# Refining a Minibinder Against an ASCH Domain Protein, Round by Round

The target is an ASCH domain-containing protein from Candidatus Hydrothermota bacterium; the binder is a 73-residue minibinder.

Target sequence: MKFMILNFSPEFLQKILDGSKRITLRKGIRKIKAGPCILKADGVELRALIERADYLRFSELGKEHVKYEGLDSIEELRGLLKRFYPGIEGKSWITAIYFKLEKEVKDGNSETIQRRPR
Starting binder sequence: QLRAIQRFLYRVVRLAAPKDGRHWEDVEADFDRDGKLKAVTWYFEDGSITTRDAAELARIDKALADFNVRRAQ

Computed backbone of the complex, before any changes:
């Protein structure tokens, strides 16, 4: 049985929470399985589901990936990836990981978000 | 099941992160049918590391036992 944790820059927490970011693009080939996972951003842990993972070249990123990142253009998406992976090239492999937050009662918070103990 | 995910996050992220402070992007924990930790794989910008070393895995499991005692307070 496998459990995954996906780590994110703090800047993405709000986009993940409001659903505008539903993909993460990781450099390289990563053998990611669909299933339950934890998304970790800015000290917050969120329960989520990995829906699927696709493999493609950086040059093959398109409108679908732009939309799932909650961005407006391919130029923005490429710029984002180059910020995290400065040496990335058109031939570089990308793992596109699609996810969504588990739909639990938000007003409760007890089952979805847990602060770390000190 | 939910508690298992929380224990996994605490054990793997907080207590067994790479000692050099290297930023990890993803982590995967593999458990056998009895719930025993068999491997941890860390993904970084430029590659991955998998530990199957019994001593290192035992340290992770010990840290979980200590964590559960404190959380039971």
């Amino acid at each position: 049985m496998k459990f995954m944790i996906l780590n994110f820059s703090p800047e993405f927490l709000q986009k993940i929470l409001d659903g505008s970011k539903r993909i993460t693009l990781r450099k390289g080939i990563r053998k990611i399985k669909a299933g339950p996972c934890i998304l970790k951003a800015d000290g917050v842990e969120l329960r989520a589901l990995i829906e699927r993972a696709d493999y493609l070249r950086f040059s093959e990123l398109g409108k679908e990936h732009v939309k799932y990142e909650g961005l407006d253009s391919i130029e923005e998406l490429r710029g984002l990836l180059k910020r995290f992976y400065p040496g990335i090239e058109g031939k570089s492999w990308i793992t596109a990981i699609y996810f969504k937050l588990e739909k639990e009662v938000k007003d409760g918070n007890s089952e979805t978000i847990q602060r770390r103990p000190r | 099941q939910l508690r298992a995910i929380q224990r996994f996050l605490y054990r793997v992220v907080r207590l067994a992160a790479p000692k050099d402070g290297r930023h990890w992007e993803d982590v995967e924990a593999d458990f056998d049918r009895d719930g025993k930790l068999k491997a941890v794989t860390w993904y970084f910008e430029d590659g991955s590391i998998t530990t199957r070393d019994a001593a290192e895995l035992a340290r992770i499991d010990k840290a979980l036992a200590d964590f559960n005692v404190r959380r039971a307070q």

The binder sits against a strand at the start of the target chain, Met1 to Asn7. Around it lie a greasy patch that includes Ile38, and several positively charged residues: Lys2, Arg26, Arg30, Lys40 and Arg47. Tyr85 lies at one edge.

The starting binder meets this site with two main elements. Its first helix lays Leu2, Ile5, Phe8, Leu9 and Val13 over target residues such as Phe3, Ile5 and Ile38. Its first strand, Glu25 to Phe31, runs beside the target strand and pairs with it through backbone hydrogen bonds, while its acidic side chains face target lysines and arginines.

Every structure and outcome here was computed; nothing has been tested at the bench. Each round changed the working design, the best version so far, and a variant replaced it only if predicted to bind better. Try guessing each outcome from the chemistry before reading on.

## Round 1: Glu25Asn

Glu25 sat at the start of the binder's first strand. Its backbone hydrogen-bonded with the backbone of target Asn7 and also with Arg26. Its side chain formed a salt bridge with target Arg30, a hydrogen bond with Tyr85, and packed against both.

Predicted effect: Glu25Asn in the binder strongly weakened binding to the target. The working design stayed as it was. The model gave no reliable placement for Asn25, so its contacts cannot be read. Asparagine is polar but uncharged, so the likely loss is the charge pairing with target Arg30.

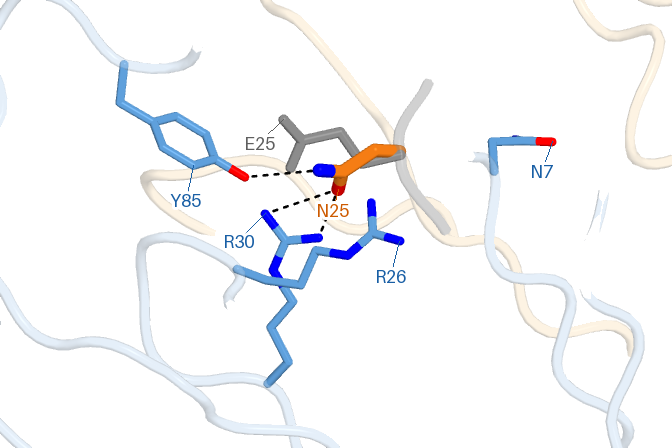
Binder Glu25Asn near target Asn7, Arg26, Arg30 and Tyr85, with the old side chain in gray, the new one in orange and the target's residues in blue. These views use one predicted model apiece and draw its polar contacts as dashes; only those that persist from model to model count as bonds in the text.

## Round 2: Glu25Tyr

The same glutamate was replaced again, this time by a large aromatic residue. The contacts at stake were those of Round 1: the backbone bonds to target Asn7 and Arg26, and the side-chain contacts with Arg30 and Tyr85.

For the Glu25Tyr variant, binding to the target was predicted to deteriorate by a wide margin, and the substitution was dropped. Again the model settled on no dependable arrangement. Tyrosine brings bulk and a ring but no negative charge, which probably left target Arg30 without its partner.

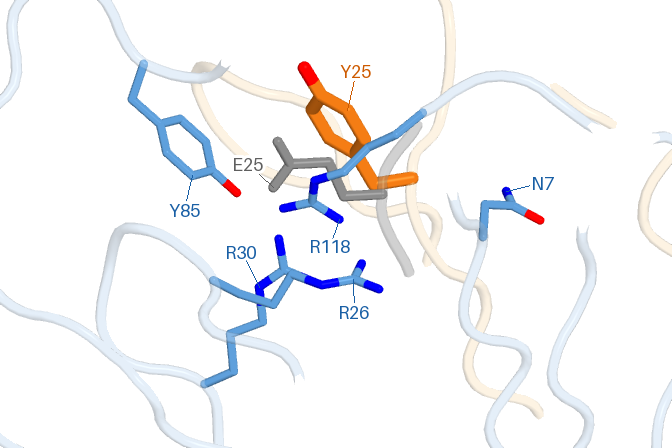
Binder Glu25Tyr near target Asn7, Arg26, Arg30, Tyr85 and Arg118.

## Round 3: Glu25Pro

A third substitution at position 25 put proline in place of the glutamate that paired with target Arg30 and Tyr85.

The Glu25Pro form of the binder was predicted to grip the target less tightly, and the working design was kept. The binder shifted on the target, and Pro25 made only a marginal contact with Asn7. Binder Asp26 gained a side-chain hydrogen bond to the backbone of Asn7, but Trp24 no longer packed on target Ile5, and Glu28 lost its salt bridge with Lys2. Proline has no charge to offer Arg30 and no backbone N–H to donate, so it was probably a poor fit in a paired strand.

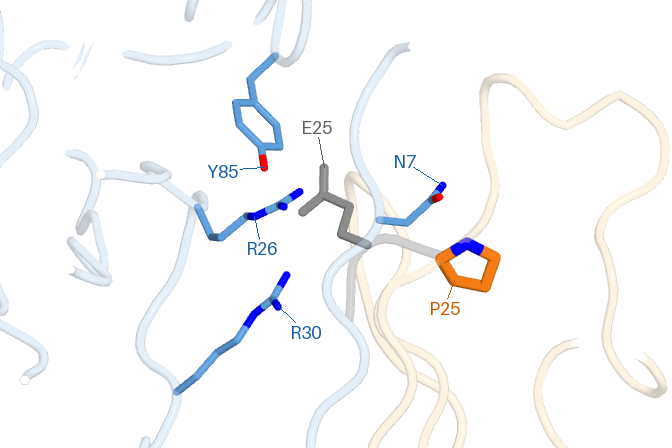
Binder Glu25Pro near target Asn7, Arg26, Arg30 and Tyr85.

## Round 4: Tyr10Leu

Tyr10 lay on the binder's first helix and had no steady contact with the target.

Predicted effect: Tyr10Leu in the binder strengthened binding to the target. Leu10 joined the working design. It made no steady target contact either, and binder Leu2 stopped packing on target Arg47. The contacts do not explain the gain.

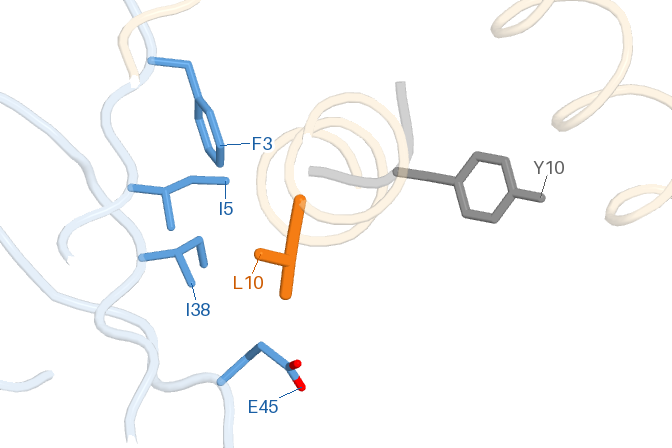
Binder Tyr10Leu near target Phe3, Ile5, Ile38 and Glu45, with the old binder laid onto the new pose.

## Round 5: Arg3Asn + Glu28Arg + Phe31Val

Three substitutions arrived together. Arg3, on the first helix, had no steady target contact. Glu28, in the middle of the first strand, formed a salt bridge with target Lys2 and packed on Lys2 and Met4. Phe31, at the strand's end, shared a backbone hydrogen bond with target Met1.

For the Arg3Asn + Glu28Arg + Phe31Val variant, binding to the target was predicted to deteriorate severely, so all three were discarded. No trustworthy pose emerged. Glu28Arg would set positive charge against positive Lys2, a plausible contributor, but this round cannot separate the three.

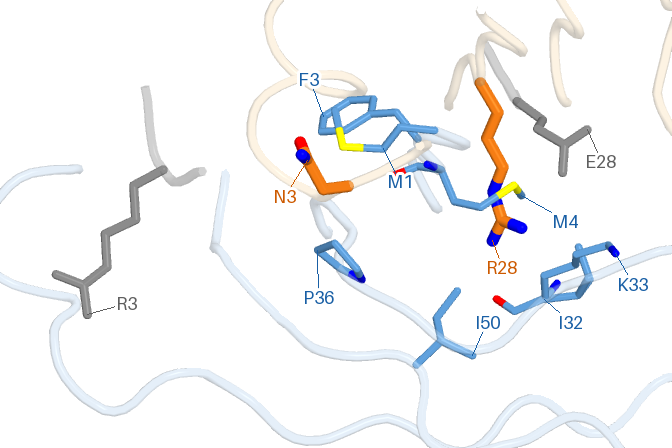
Binder Arg3Asn and Glu28Arg near target Met1, Phe3, Met4, Ile32, Lys33, Pro36 and Ile50, with the variant laid onto the earlier design's pose.

## Round 6: Leu10Gln + Phe31Leu + Phe44Tyr

Leu10 had no steady target contact. Phe31 held its backbone bond to target Met1. Phe44, on the binder's second strand, made a backbone hydrogen bond to target Arg30.

The Leu10Gln + Phe31Leu + Phe44Tyr form of the binder was predicted to grip the target less tightly, and the working design was retained. Gln10 now packed on target Ile38 and Glu45, and Leu31 kept the bond to Met1, but Tyr44 had only a faint contact with Arg30. Losing the bond at position 44 may have mattered, though the three changes cannot be told apart.

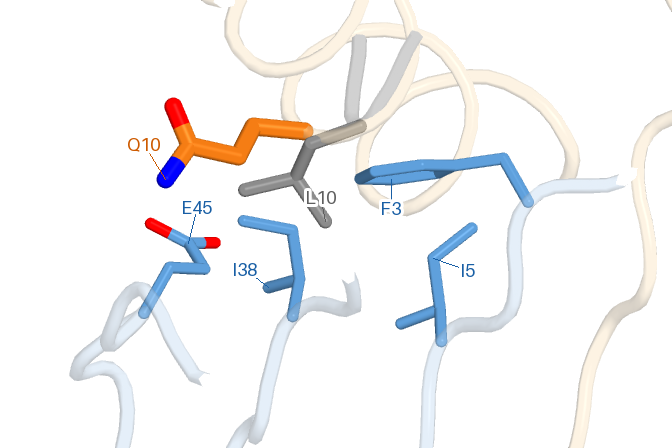
Binder Leu10Gln near target Phe3, Ile5, Ile38 and Glu45.

## Round 7: Glu28Ala

This round changed Glu28 alone, removing the side chain that paired with target Lys2 and packed on Lys2 and Met4.

Predicted effect: Glu28Ala in the binder greatly weakened binding to the target. Glu28 was kept. The model could not place the variant reliably. Alanine is small and uncharged, so the likely cost is the lost attraction to Lys2.

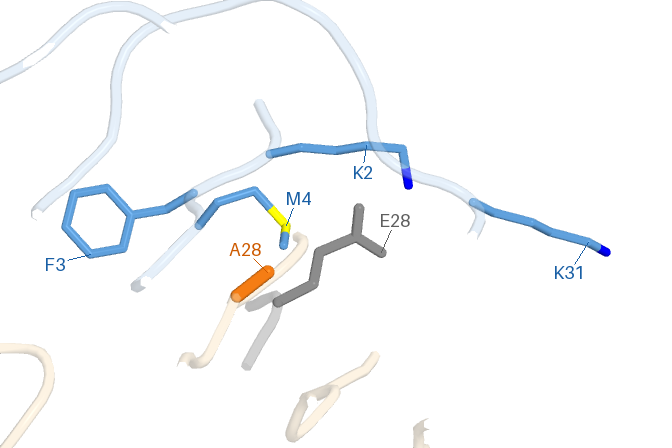
Binder Glu28Ala near target Lys2, Phe3, Met4 and Lys31, with the variant laid onto the earlier design's pose.

## Round 8: Tyr43Glu

Tyr43, on the second strand, packed against target Arg30.

For the Tyr43Glu variant, binding to the target was predicted to deteriorate, and Tyr43 stayed. Glu43 still packed on Arg30, but no salt bridge appeared, and neighboring Phe44 lost its backbone hydrogen bond to the same arginine. Opposite charge alone apparently did not make up for the lost aromatic ring.

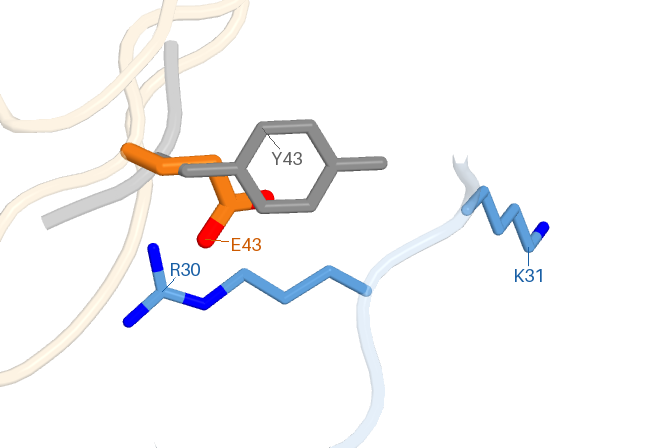
Binder Tyr43Glu near target Arg30 and Lys31.

## Round 9: Glu28Thr + Tyr43Met + Glu45Lys

Glu28 paired with target Lys2, Tyr43 packed on Arg30, and Glu45, in a loop, packed on Tyr85.

The Glu28Thr + Tyr43Met + Glu45Lys form of the binder was predicted to grip the target far less tightly, and none of the three was carried forward. No firm pose was available to show new contacts. Losing the charge at position 28 is a reasonable suspect, given Round 7, but the effects remain entangled.

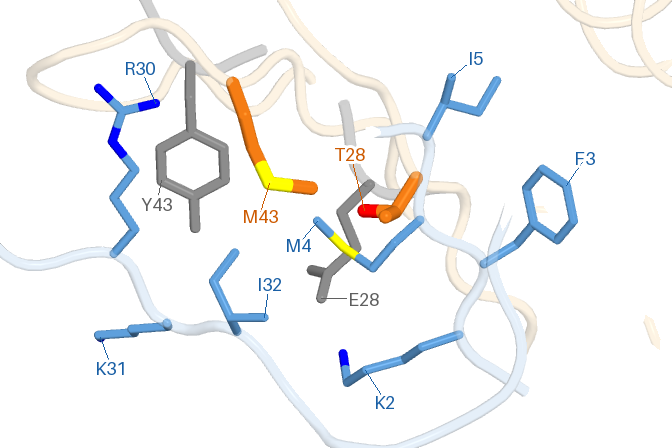
Binder Glu28Thr and Tyr43Met near target Lys2, Phe3, Met4, Ile5, Arg30, Lys31 and Ile32, with the variant laid onto the earlier design's pose.

## Round 10: Leu10Phe + Tyr43Leu + Glu45Lys

Leu10 had no steady target contact, Tyr43 packed on target Arg30, and Glu45 packed on Tyr85.

Predicted effect: Leu10Phe + Tyr43Leu + Glu45Lys in the binder weakened binding to the target. The working design did not change. Phe10 packed on target Lys40 and Glu45, Leu43 still packed on Arg30, and Lys45 kept Tyr85 while adding a side-chain hydrogen bond to the backbone of Phe84. These contacts do not explain the loss; extra contacts need not mean better predicted binding.

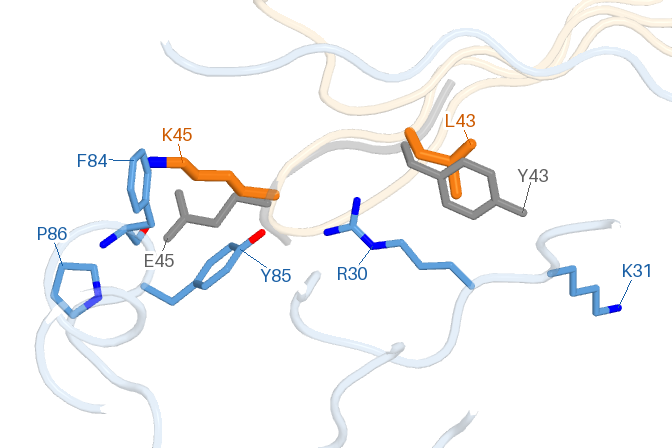
Binder Tyr43Leu and Glu45Lys near target Arg30, Lys31, Phe84, Tyr85 and Pro86.

## Round 11: Arg7Ser + Ala29Leu + Arg52Tyr

Arg7, on the first helix, and Arg52, on the third strand, had no steady target contact. Ala29, in the first strand, shared a backbone hydrogen bond with target Phe3.

For the Arg7Ser + Ala29Leu + Arg52Tyr variant, binding to the target was predicted to improve by a large margin, and all three entered the working design. Leu29 kept the bond to Phe3 and newly packed on target Ile5. Elsewhere in the binder, Leu2 packed on Arg47, Gln6 hydrogen-bonded with Arg47, and Glu25 packed on Arg26, while Phe44 lost its backbone bond to Arg30. A larger greasy side chain beside Ile5 probably helped, but the shares of the three substitutions are unknown.

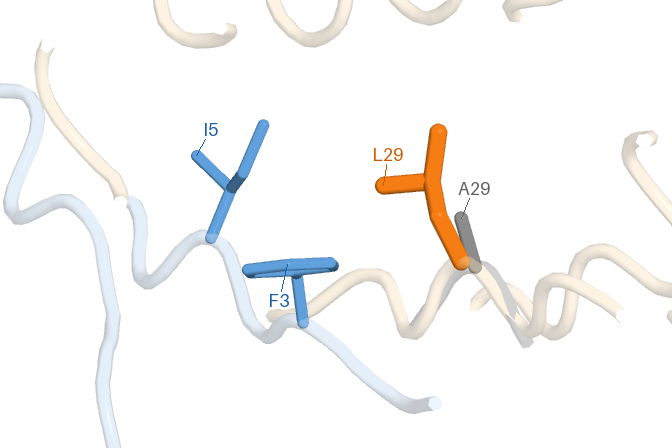
Binder Ala29Leu near target Phe3 and Ile5.

## Round 12: Glu28Thr

Glu28 still formed its salt bridge with target Lys2 and packed on Lys2 and Met4. Threonine now replaced it alone.

The Glu28Thr form of the binder was predicted to grip the target far less tightly, and Glu28 was retained. Thr28 packed on Lys2 only. On the helix, Leu2 lost target Pro36, and Arg3 and Gln6 lost Arg47. Threonine carries no charge to pair with Lys2, the likeliest reason for the drop.

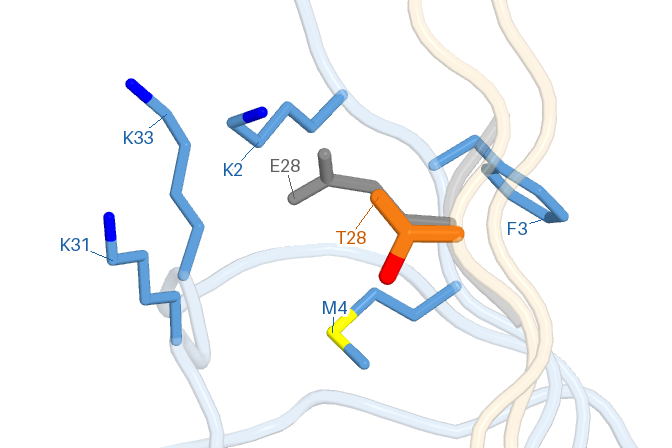
Binder Glu28Thr near target Lys2, Phe3, Met4, Lys31 and Lys33.

## Round 13: Leu2Met + Ile5Phe + Leu10Met

All three residues sat on the first helix. Leu2 packed on target Phe3, Pro36, Cys37, Ile38 and Arg47; Ile5 on Phe3; and Leu10, by now in contact, on Ile38 and Glu45.

Predicted effect: Leu2Met + Ile5Phe + Leu10Met in the binder left binding to the target about as it was. With no gain, the working design stood. Met2 kept only Arg47, Phe5 kept Phe3, and Met10 added target Ile5 and Lys40 to its contacts. Arg3 and Gln6 lost Arg47. Exchanging one greasy residue for another probably let gains and losses roughly cancel.

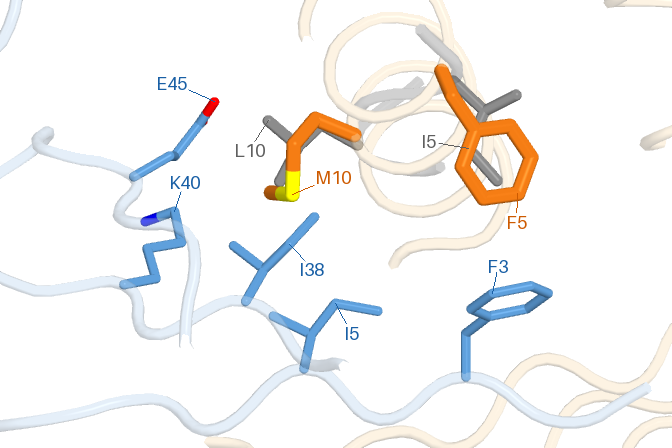
Binder Ile5Phe and Leu10Met near target Phe3, Ile5, Ile38, Lys40 and Glu45.

## Round 14: Arg3Ser

Arg3 packed on target Arg47, even though the two carry like charges.

For the Arg3Ser variant, binding to the target was predicted to deteriorate, and Arg3 was kept. Ser3 had no steady target contact, Leu2 no longer packed on Pro36, and Gln6 lost its hydrogen bond with Arg47. Serine is much shorter, so the lost packing probably outweighed any relief from repulsion.

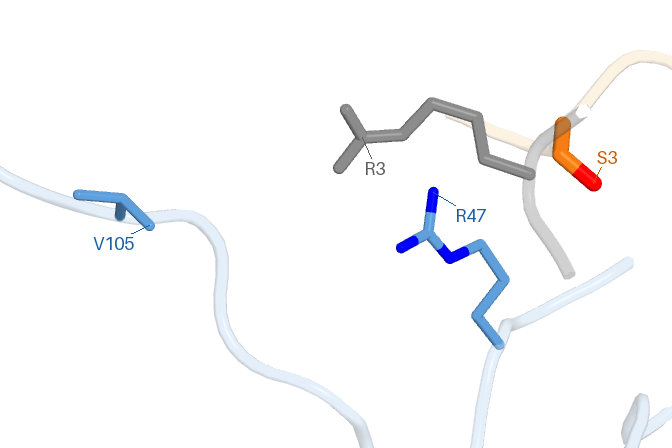
Binder Arg3Ser near target Arg47 and Val105.

## Round 15: Asp61Ser

Asp61 lay in a binder loop, with no steady target contact.

The Asp61Ser form of the binder was predicted to grip the target more tightly, and it became the working design. Ser61 did not touch the target either, and Gln6 lost its hydrogen bond with target Arg47. Nothing in the contacts accounts for the improvement.

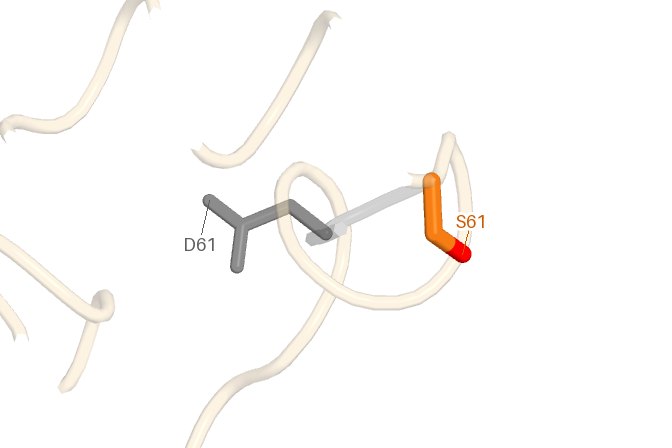
Binder Asp61Ser, with the old binder laid onto the new pose and no target residue close enough to be drawn.

## Round 16: Glu25His

Glu25 still held target Asn7 and Arg26 through its backbone, and Arg30 and Tyr85 through its side chain. It now packed on Arg26 as well.

Predicted effect: Glu25His in the binder strongly weakened binding to the target. Glu25 remained. His25 kept both backbone bonds and hydrogen-bonded with Arg26 and Arg30, but the salt bridge with Arg30 and the contacts with Tyr85 were gone. Some packing by Leu2, Leu10 and Trp24 also disappeared, though Leu9 gained target Ile5. Histidine supplies no negative charge, which probably suits a pair of arginines poorly.

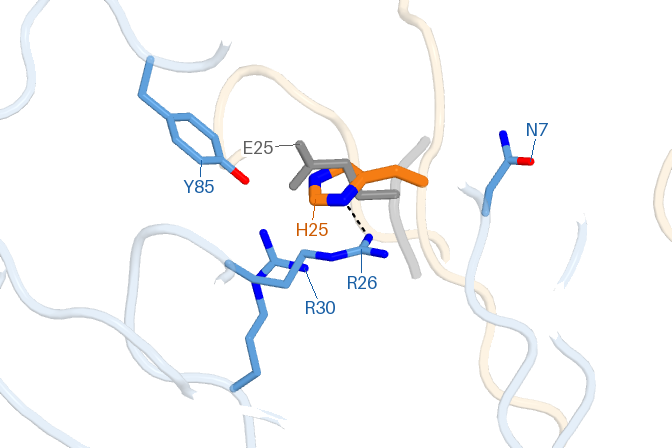
Binder Glu25His near target Asn7, Arg26, Arg30 and Tyr85.

## Round 17: Glu45Leu

Glu45, in its loop, made only slight contact with target Phe84 and Tyr85.

For the Glu45Leu variant, binding to the target was predicted to persist almost unchanged, so the working design kept Glu45. Leu45 packed on Tyr85, Gln6 regained its hydrogen bond with Arg47, and Glu25 added a salt bridge with Arg26. The old contact was slight, so little was probably at stake here.

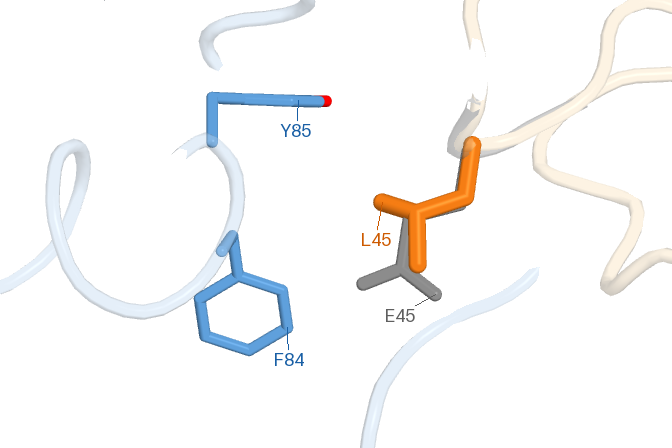
Binder Glu45Leu near target Phe84 and Tyr85.

## The final design

The best design was the one reached in Round 15. It carries Arg7Ser, Tyr10Leu, Ala29Leu, Arg52Tyr and Asp61Ser, and is predicted to bind far better than the starting binder.

Final binder sequence: QLRAIQSFLLRVVRLAAPKDGRHWEDVELDFDRDGKLKAVTWYFEDGSITTYDAAELARISKALADFNVRRAQ

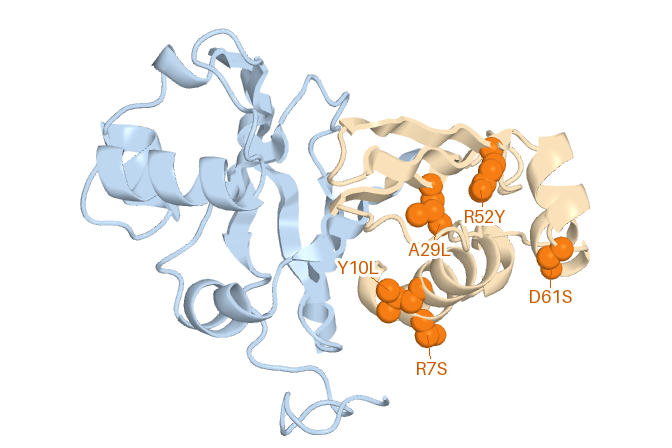
The whole final complex, with the target in pale blue, the binder in pale orange, and the side chains that differ from the start as orange spheres.

## What this target wants from a binder

The predictions favor a strand that pairs with target residues Met1 to Asn7 and carries acidic side chains. Position 25 calls for glutamate, facing Arg30 and Tyr85: asparagine, tyrosine, proline and histidine were all predicted to be worse. Position 28 also calls for glutamate, facing Lys2: alanine and threonine each failed alone in the predictions. Asp26 and Asp30 form similar salt bridges, with Arg26 and Arg30 and with Lys2, but were never varied.

Between these charges, leucine at position 29 seems to suit target Ile5, although it arrived with two other changes. On the helix, greasy residues at positions 2, 5, 9 and 10 cover Phe3 and Ile38. Leucine was favored over tyrosine at position 10, and a joint swap to other greasy residues at 2, 5 and 10 made little difference. Arg3 is worth keeping over serine for its packing on Arg47.

At position 43, tyrosine against Arg30 was favored over glutamate; methionine and leucine appeared only in weaker combinations. Position 45 looks tolerant of leucine, while lysine there was never tested alone.

Above all, the predictions advise against removing the negative charges that face the target's lysines and arginines, and against judging a variant by its number of contacts. Two of the favored steps, at positions 10 and 61, had no explanation in the contacts at all.